# A minibinder interface on L-2,4-diaminobutyric acid acetyltransferase

The target, L-2,4-diaminobutyric acid acetyltransferase from a Syntrophomonadaceae bacterium: MTISKSSTGIRLRVPCVEDGAAIWELVKNTRVLDINSPYSYLMFARYFQNTCVAAEDAGKIVGFVSAFRSPAAAEVIFVWQVAVEEAYRRRGLGMAMLTHLLNSQACRGIRFLEITVTPSNQAASSLYRRLAKELGVRCEIYPCFPGWLFPGGKHEDEMMFRIGPLKEMSRKD

The starting design, a 64-residue minibinder: MTKAEKRAEAIRSFERIYANVDPDLDPEDALVEAAFQLAPAVAALGLSPEDSRATYQEIYDEYR

Predicted starting complex, target first:
């Protein structure tokens, strides 16, 4: 599900650097994600664009996934942020963007999707548990970045969600 | 507490949580829910991220 009935033509695409300001505003407006500098969204669009997803409705960015293939483990894609415009939430856009990413050429050979989720972000937790269930794979949850690692001491723990192993690319039978 | 004692306490906390998850959840969902609920207890124990990951792996190995 979906797309609101007033939004025809939601398009999932690779972001470009011209999207950076709109993406930054989208992330800022979630109020639950860490806001990175606007520079970081330009860097994702320039150097990691093929593992990112932008969702566009009538010229407006209404969803975004930033991700990269892990340099430490080539079969892992790490999803940094998933942002969905408030009016588009609970309509399957997050799932659609993640599925689009996993089916992309850039994710060939990926066996695990990894993302961190704070405990207070129940919508994200539900999304990733549901993703694993729909893919028919395991979802393993464990601490990744406890809050004491962050300056200021007020950041929640970041819990890893490790989803996989994903279906092999070739001949499986 | 030593590292070993912290890990043992984390596992005891998991067992208490797991015994009380919604009985209508299927086994995999129950395991994942309990693992998610365990997070504050593990954080309070001060295990390193590596040791916490290892403790969670022991839990998955035992309860799957």
């Amino acid at each position: 599900m979906t797309i609101s009935k007033s939004s025809t033509g939601i398009r999932l695409r690779v972001p470009c650097v011209e999207d950076g300001a709109a993406i930054w505003e989208l992330v800022k407006n979630t109020r639950v994600l860490d806001i990175n500098s606007p520079y970081s969204y330009l860097m994702f669009a320039r150097y990691f664009q093929n593992t990112c997803v932008a969702a566009e409705d009538a010229g407006k960015i209404v969803g975004f996934v930033s991700a990269f293939r892990s340099p430490a483990a080539a079969e892992v894609i790490f999803v940094w942020q998933v942002a969905v415009e408030e009016a588009y939430r609970r309509r399957g856009l997050g799932m659609a963007m993640l599925t689009h990413l996993l089916n992309s050429q850039a994710c060939r050979g990926i066996r695990f999707l990894e993302i961190t989720v704070t405990p207070s972000n129940q919508a994200a937790s539900s999304l990733y548990r549901r993703l694993a269930k729909e893919l028919g794979v395991r979802c393993e949850i464990y601490p990744c970045f406890p809050g004491w690692l962050f300056p200021g001491g007020k950041h929640e723990d970041e819990m890893m969600f490790r989803i996989g192993p994903l279906k092999e690319m070739s001949r499986k039978d | 507490m030593t590292k070993a004692e912290k890990r043992a306490e984390a596992i005891r906390s998991f067992e208490r949580i797991y015994a009380n998850v919604d009985p209508d959840l299927d086994p995999e969902d129950a395991l994942v829910e309990a693992a998610f609920q365990l997070a504050p207890a593990v954080a309070a124990l001060g295990l390193s991220p590596e040791d916490s990951r290892a403790t969670y792996q022991e839990i998955y190995d035992e309860y799957r």

The site centers on the target strand from R138 to F145. Target residues P119, I141, Y142, P143, M159 and F161 offer a largely nonpolar surface, bordered by charged R129, K133, R138, E140 and R162. The binder meets it with helices 2 and 3. Throughout, residues numbered up to 64 are the binder's, and those above 100 are the target's.

Nothing here has been assayed: every structure and every effect on binding is a model's prediction. Each variant is built on and compared with the working design, the best so far.

## The aromatic side chains of helices 2 and 3

Y60P replaces a helix 3 tyrosine that rests against target E140 and hydrogen-bonds to the backbone of I141. The variant is predicted to bind less strongly. The model cannot place it reliably, perhaps because proline both removes the hydrogen bond and distorts the helix.

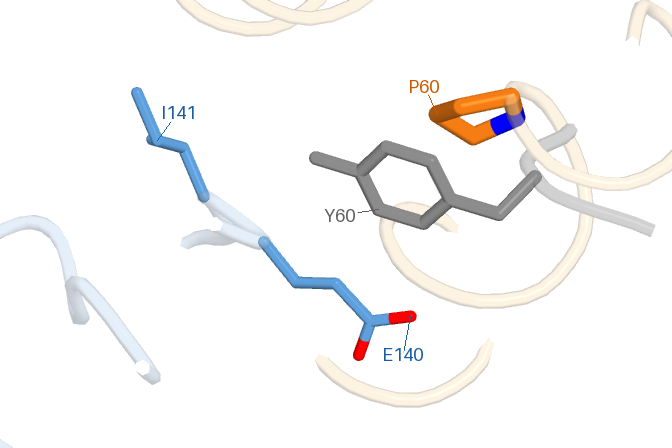
Y60P laid onto the earlier pose, with the old side chain gray, the new one orange, and target E140 and I141 blue. The close-ups each come from a single predicted structure, whose polar contacts are dashed; some don't hold up in repeat predictions, and the text doesn't count them.

D26V/Y60W changes the same tyrosine along with a loop aspartate that forms a salt bridge to target K133. The pair is likely a setback. No dependable pose emerges, and either the lost charge or the larger ring could be responsible.

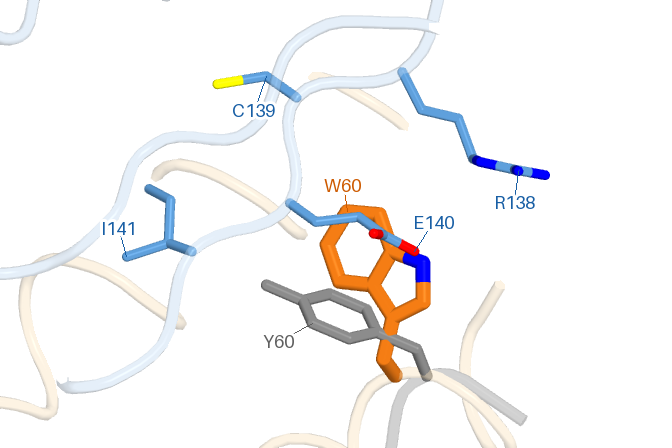
Y60W beside target R138, C139, E140 and I141.

F36R swaps the helix 2 phenylalanine lying against target P119, I141 and F161. Scoring it gives poorer predicted binding. Its placement is uncertain, but burying a charge on this nonpolar patch would plausibly be costly.

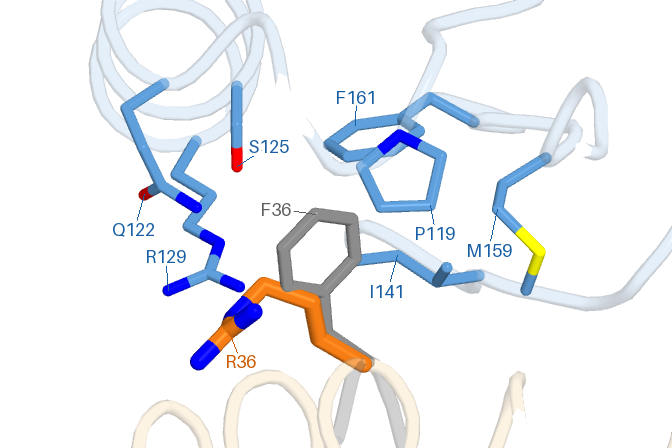
F36R laid onto the earlier pose, near target P119, I141 and F161.

F36E/Y56L puts an acid at that position and replaces Y56, which contacts target I141, Y142 and P143. The predicted effect is detrimental. The binder has no well-defined position, possibly because two rings are gone, though the swaps cannot be judged separately.

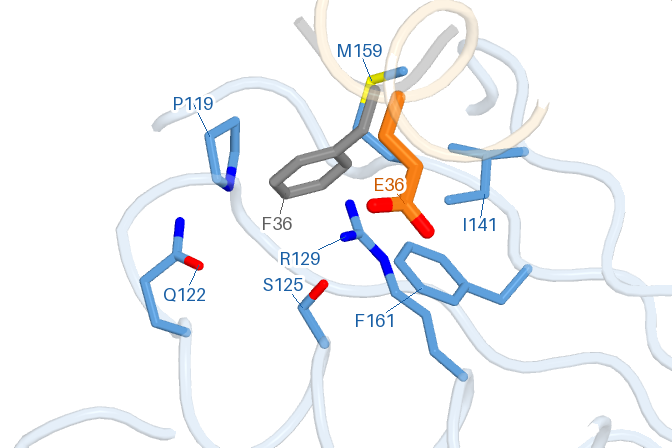
F36E laid onto the earlier pose, near target P119, I141 and F161.

Y56W alone enlarges the ring facing target I141, Y142 and P143. Predicted affinity falls. With no trustworthy pose to inspect, a poor fit for the bulkier indole is only an inference.

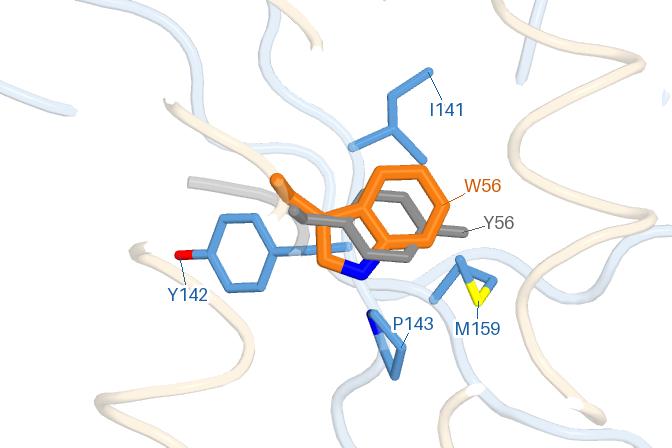
Y56W beside target I141, Y142, P143 and M159.

## Position 60 and the target's strand backbone

Y60A, still on the starting design, trims the tyrosine touching target E140 and I141 to a methyl group. This variant is predicted to bind more strongly, and it becomes the working design.

A60 makes no lasting contact, but the pose shifts. Binder D29 gains a salt bridge to R129, R53 gains one to E140, and F36 reaches M159, while the bridges from D26 and D29 to K133 and from E33 to R129 disappear. Removing the ring may let the helices settle more comfortably.

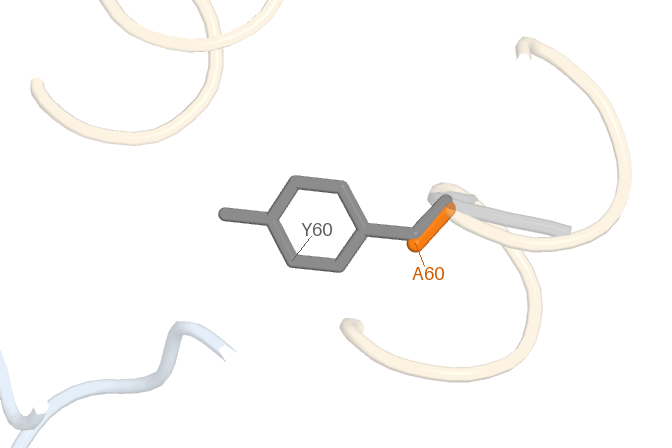
Y60A, with the old binder laid onto the new pose and no target residue close enough to draw.

A60Q gives that contact-free alanine a longer, polar side chain. It is likely a large improvement and is carried forward. Q60 lies against target I141 and hydrogen-bonds to its backbone. A slim, flexible amide seems able to satisfy the strand's backbone without the bulk of tyrosine.

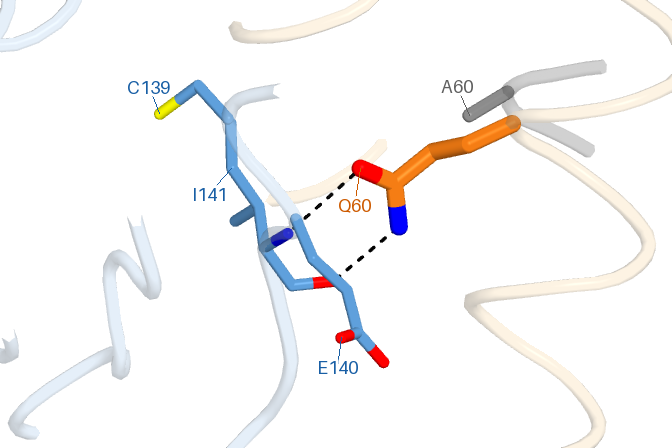
A60Q beside target C139, E140 and I141.

## The charged border and the nonpolar center

R53E/Q57R alters two helix 3 positions. R53 forms a salt bridge with target E140, touches Y142 and sits near the like-charged R162, while Q57 only grazes R138 and E140. Scoring the pair points to poorer modelled binding. E53 keeps just the Y142 contact, and R57 takes up a bridge to E140, which apparently does not make up for the change at 53.

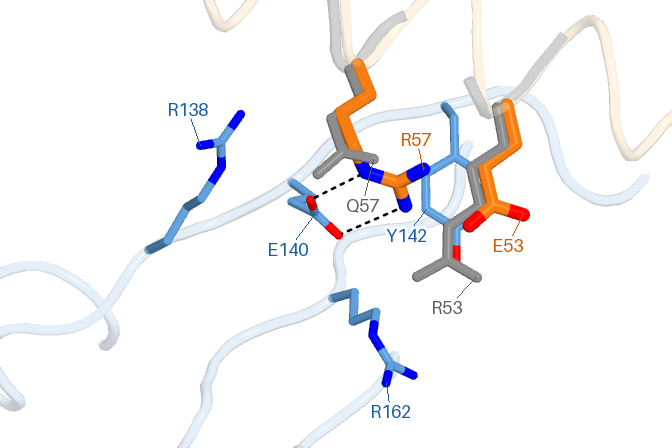
R53E/Q57R with target R138, E140, Y142 and R162.

P40I replaces a helix 2 proline that brushes target D157. The computed effect is strongly detrimental, and the model finds no convincing complex. So light a contact does not explain the loss; the proline may help shape the helix.

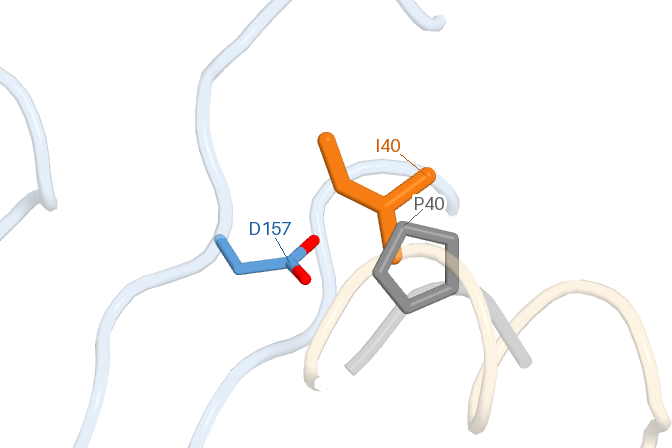
P40I near target D157.

Y56N exchanges the tyrosine, now against target Y142, P143 and M159, for a small amide. Predicted affinity falls steeply. The pose becomes unreliable, plausibly because asparagine is too short and polar to cover that surface.

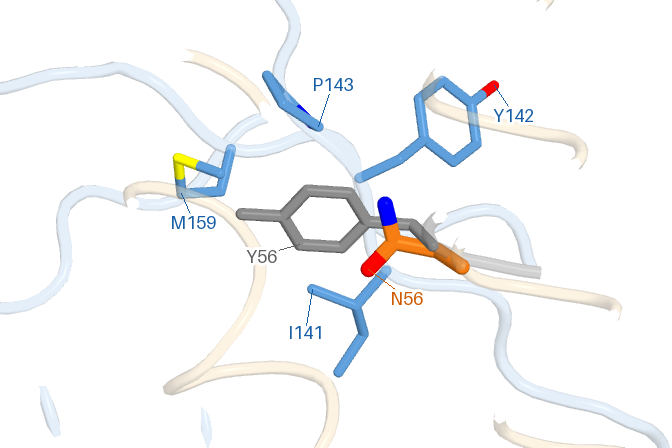
Y56N beside target I141, Y142, P143 and M159.

Q57H changes the glutamine at the fringe of target R138 and E140. The variant is expected to bind less strongly. Histidine touches the same pair just as faintly, so the contacts offer no explanation.

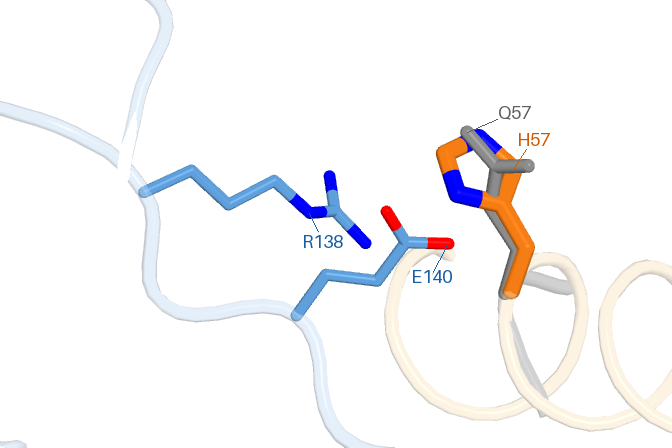
Q57H near target R138 and E140.

F36D puts a short acid in place of the ring now resting on target P119, M159 and F161. It is likely a setback. D36 reaches only P119, suggesting that lost nonpolar packing and a carboxylate partly shielded from water both carry a cost.

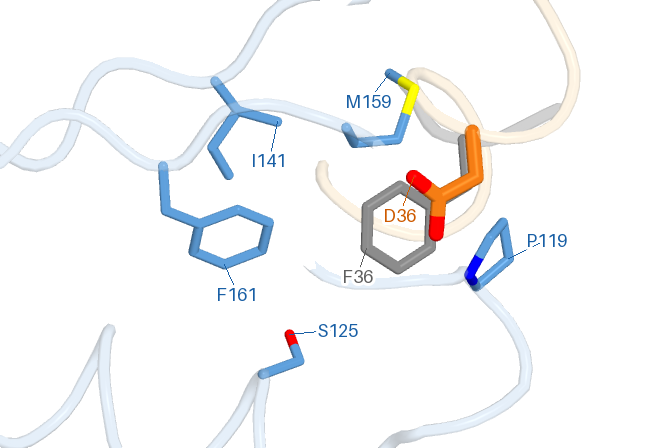
F36D among target P119, I141, M159 and F161.

Q60L replaces the amide that bonds to the backbone of target I141. Scoring it gives weaker predicted binding. Leucine scarcely reaches I141, and its side chain cannot form hydrogen bonds, which supports the idea that glutamine's polar tip matters.

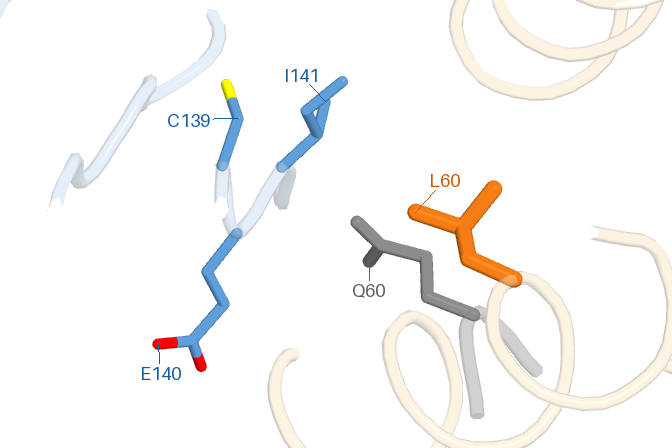
Q60L beside target C139, E140 and I141.

## Helix 3 against target E140 and Y142

R53E/T55I reverses the charge paired with target E140 and changes a threonine with no persistent target contact. The modelled effect is unfavorable. E53 touches only Y142, and I55 stays unengaged. Elsewhere, binder D26 and D29 regain bridges to K133 and E33 to R129, while V32 leaves I141. Those recovered bridges appear insufficient to offset the losses.

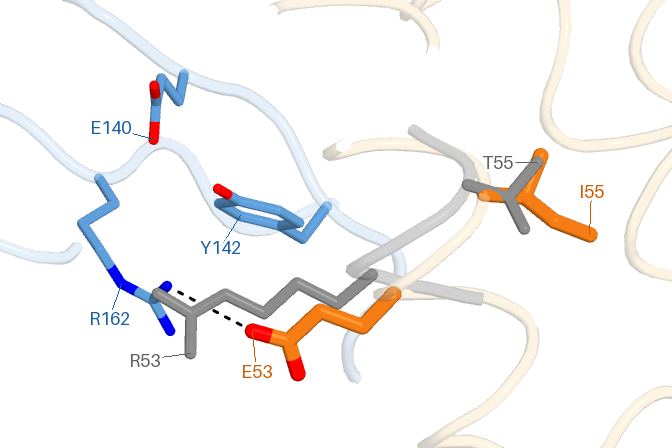
R53E/T55I with target E140, Y142 and R162.

R53M replaces the same arginine, at target E140 and Y142, with a long neutral chain. Expected affinity drops sharply. M53 retains Y142 but loses the salt bridge. Binder D26 pairs with K133, R64 leans on R138, and D61 comes near the like-charged E140. That repulsion may compound the missing bridge.

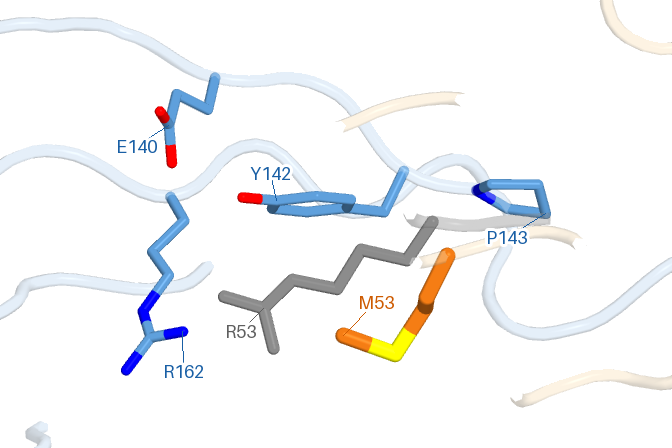
R53M near target E140, Y142, P143 and R162.

R53E by itself isolates the charge reversal opposite target E140. The variant is predicted to bind less strongly. E53 stays on Y142, binder Q57 adds packing and a hydrogen bond there, and D26 pairs with K133. Every replacement of R53 loses its bridge to E140, the likeliest shared cause, although charge alone does not explain why methionine fares worse than glutamate.

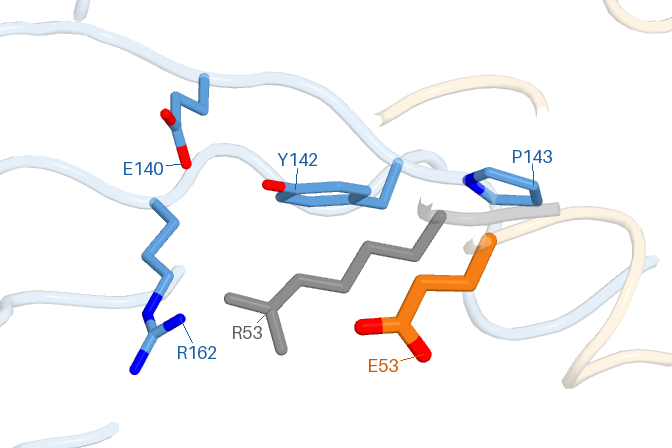
R53E near target E140, Y142, P143 and R162.

Y56W returns, this time in the Q60 working design, where the tyrosine contacts target Y142, P143 and M159. It is likely a major setback. Again the binder cannot be placed with confidence. Taken with Y56N, this suggests a spot that suits tyrosine's particular size and shape.

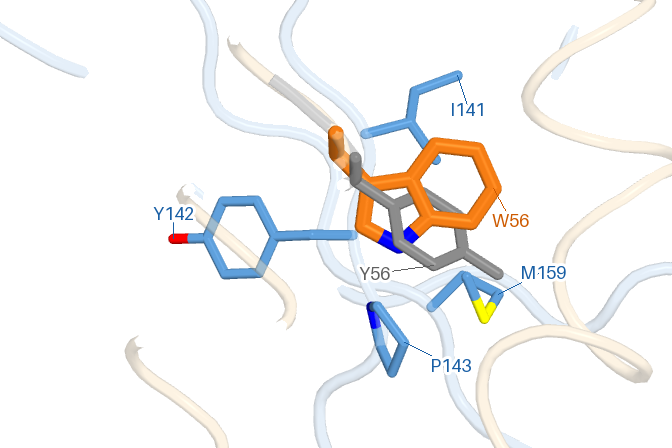
Y56W with target I141, Y142, P143 and M159.

## Along helix 2 and the ends of the target strand

V32M/F36L changes a valine lying against target R129 and I141, and the phenylalanine on P119, M159 and F161. Scoring the variant points to poorer computed binding. M32 adds C139, while L36 trades P119 for I141. Binder D26 and D29 also bridge to K133, and R53 hydrogen-bonds to Y142. These gains leave the result unexplained; losing the flat ring may matter, but neither swap is tested alone.

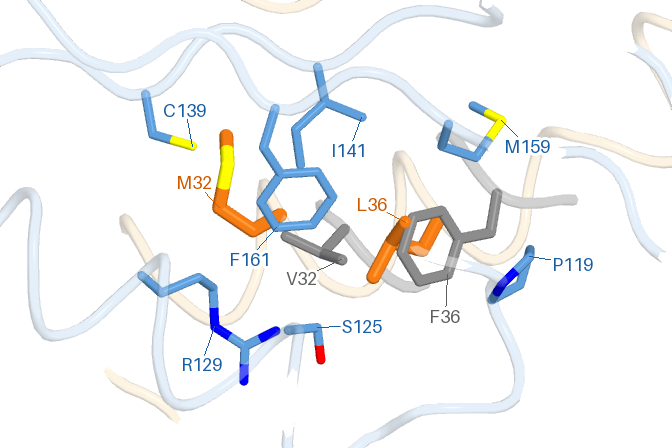
V32M/F36L among target P119, R129, C139, I141, M159 and F161.

A43Y/Q57R changes a helix 2 alanine with no stable contact and the glutamine that skims target R138 and E140. Predicted affinity rises, and both swaps are kept.

Y43 settles against target P143 and P146; proline rings are common partners for aromatic side chains. R57 bridges to E140 and lies along R138 despite their like charges. Binder E28 gains a bridge to K133, R53 adds packing against E140, and Y56 reaches I141, while R64 loses a hydrogen bond to the C139 backbone. Unlike in R53E/Q57R, the new arginine accompanies R53, which may help, but neither swap can take sole credit.

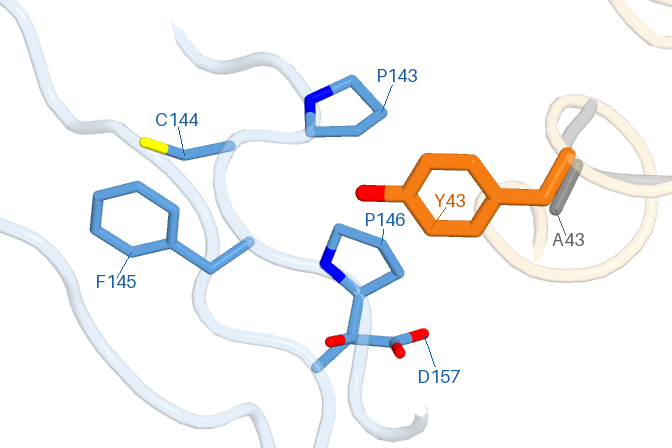
A43Y beside target P143, C144, F145, P146 and D157.

## The whole interface

The best design overall carries A43Y/Q57R/Y60Q and is predicted to bind far better than the start: MTKAEKRAEAIRSFERIYANVDPDLDPEDALVEAAFQLAPAVYALGLSPEDSRATYREIQDEYR

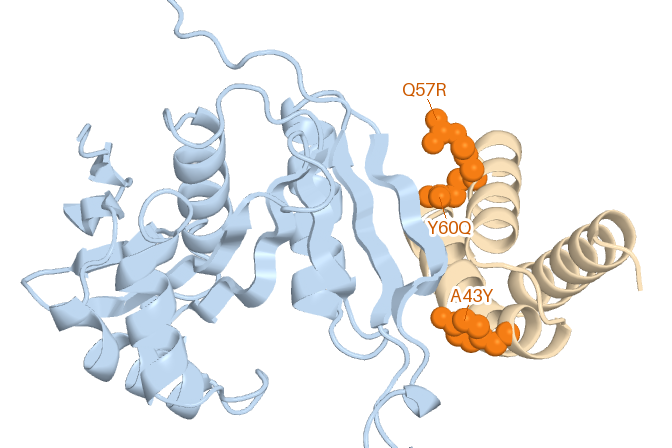
The final complex, with the target pale blue, the binder pale orange, and side chains that differ from the start as orange spheres.

The predictions favor an aromatic center, with binder F36 on target P119, M159 and F161, and Y56 across I141, Y142, P143 and M159. Smaller nonpolar V32 and A39 flank it. Along the strand, they favor glutamine at 60, which in the final model hydrogen-bonds to the backbones of C139 and I141, and arginine at 53 paired with E140. Tyrosine at 43 and arginine at 57 are supported as a pair. At the border, binder acids E28, D29 and D61 meet the target's positive charges, though extra bridges to K133 also appear in variants that rank lower.

The predictions argue against charge at 36, a larger ring or small polar residue at 56, and an acid or methionine at 53. They also disfavor isoleucine in place of P40, histidine at 57, and proline, leucine or a bulky aromatic at 60.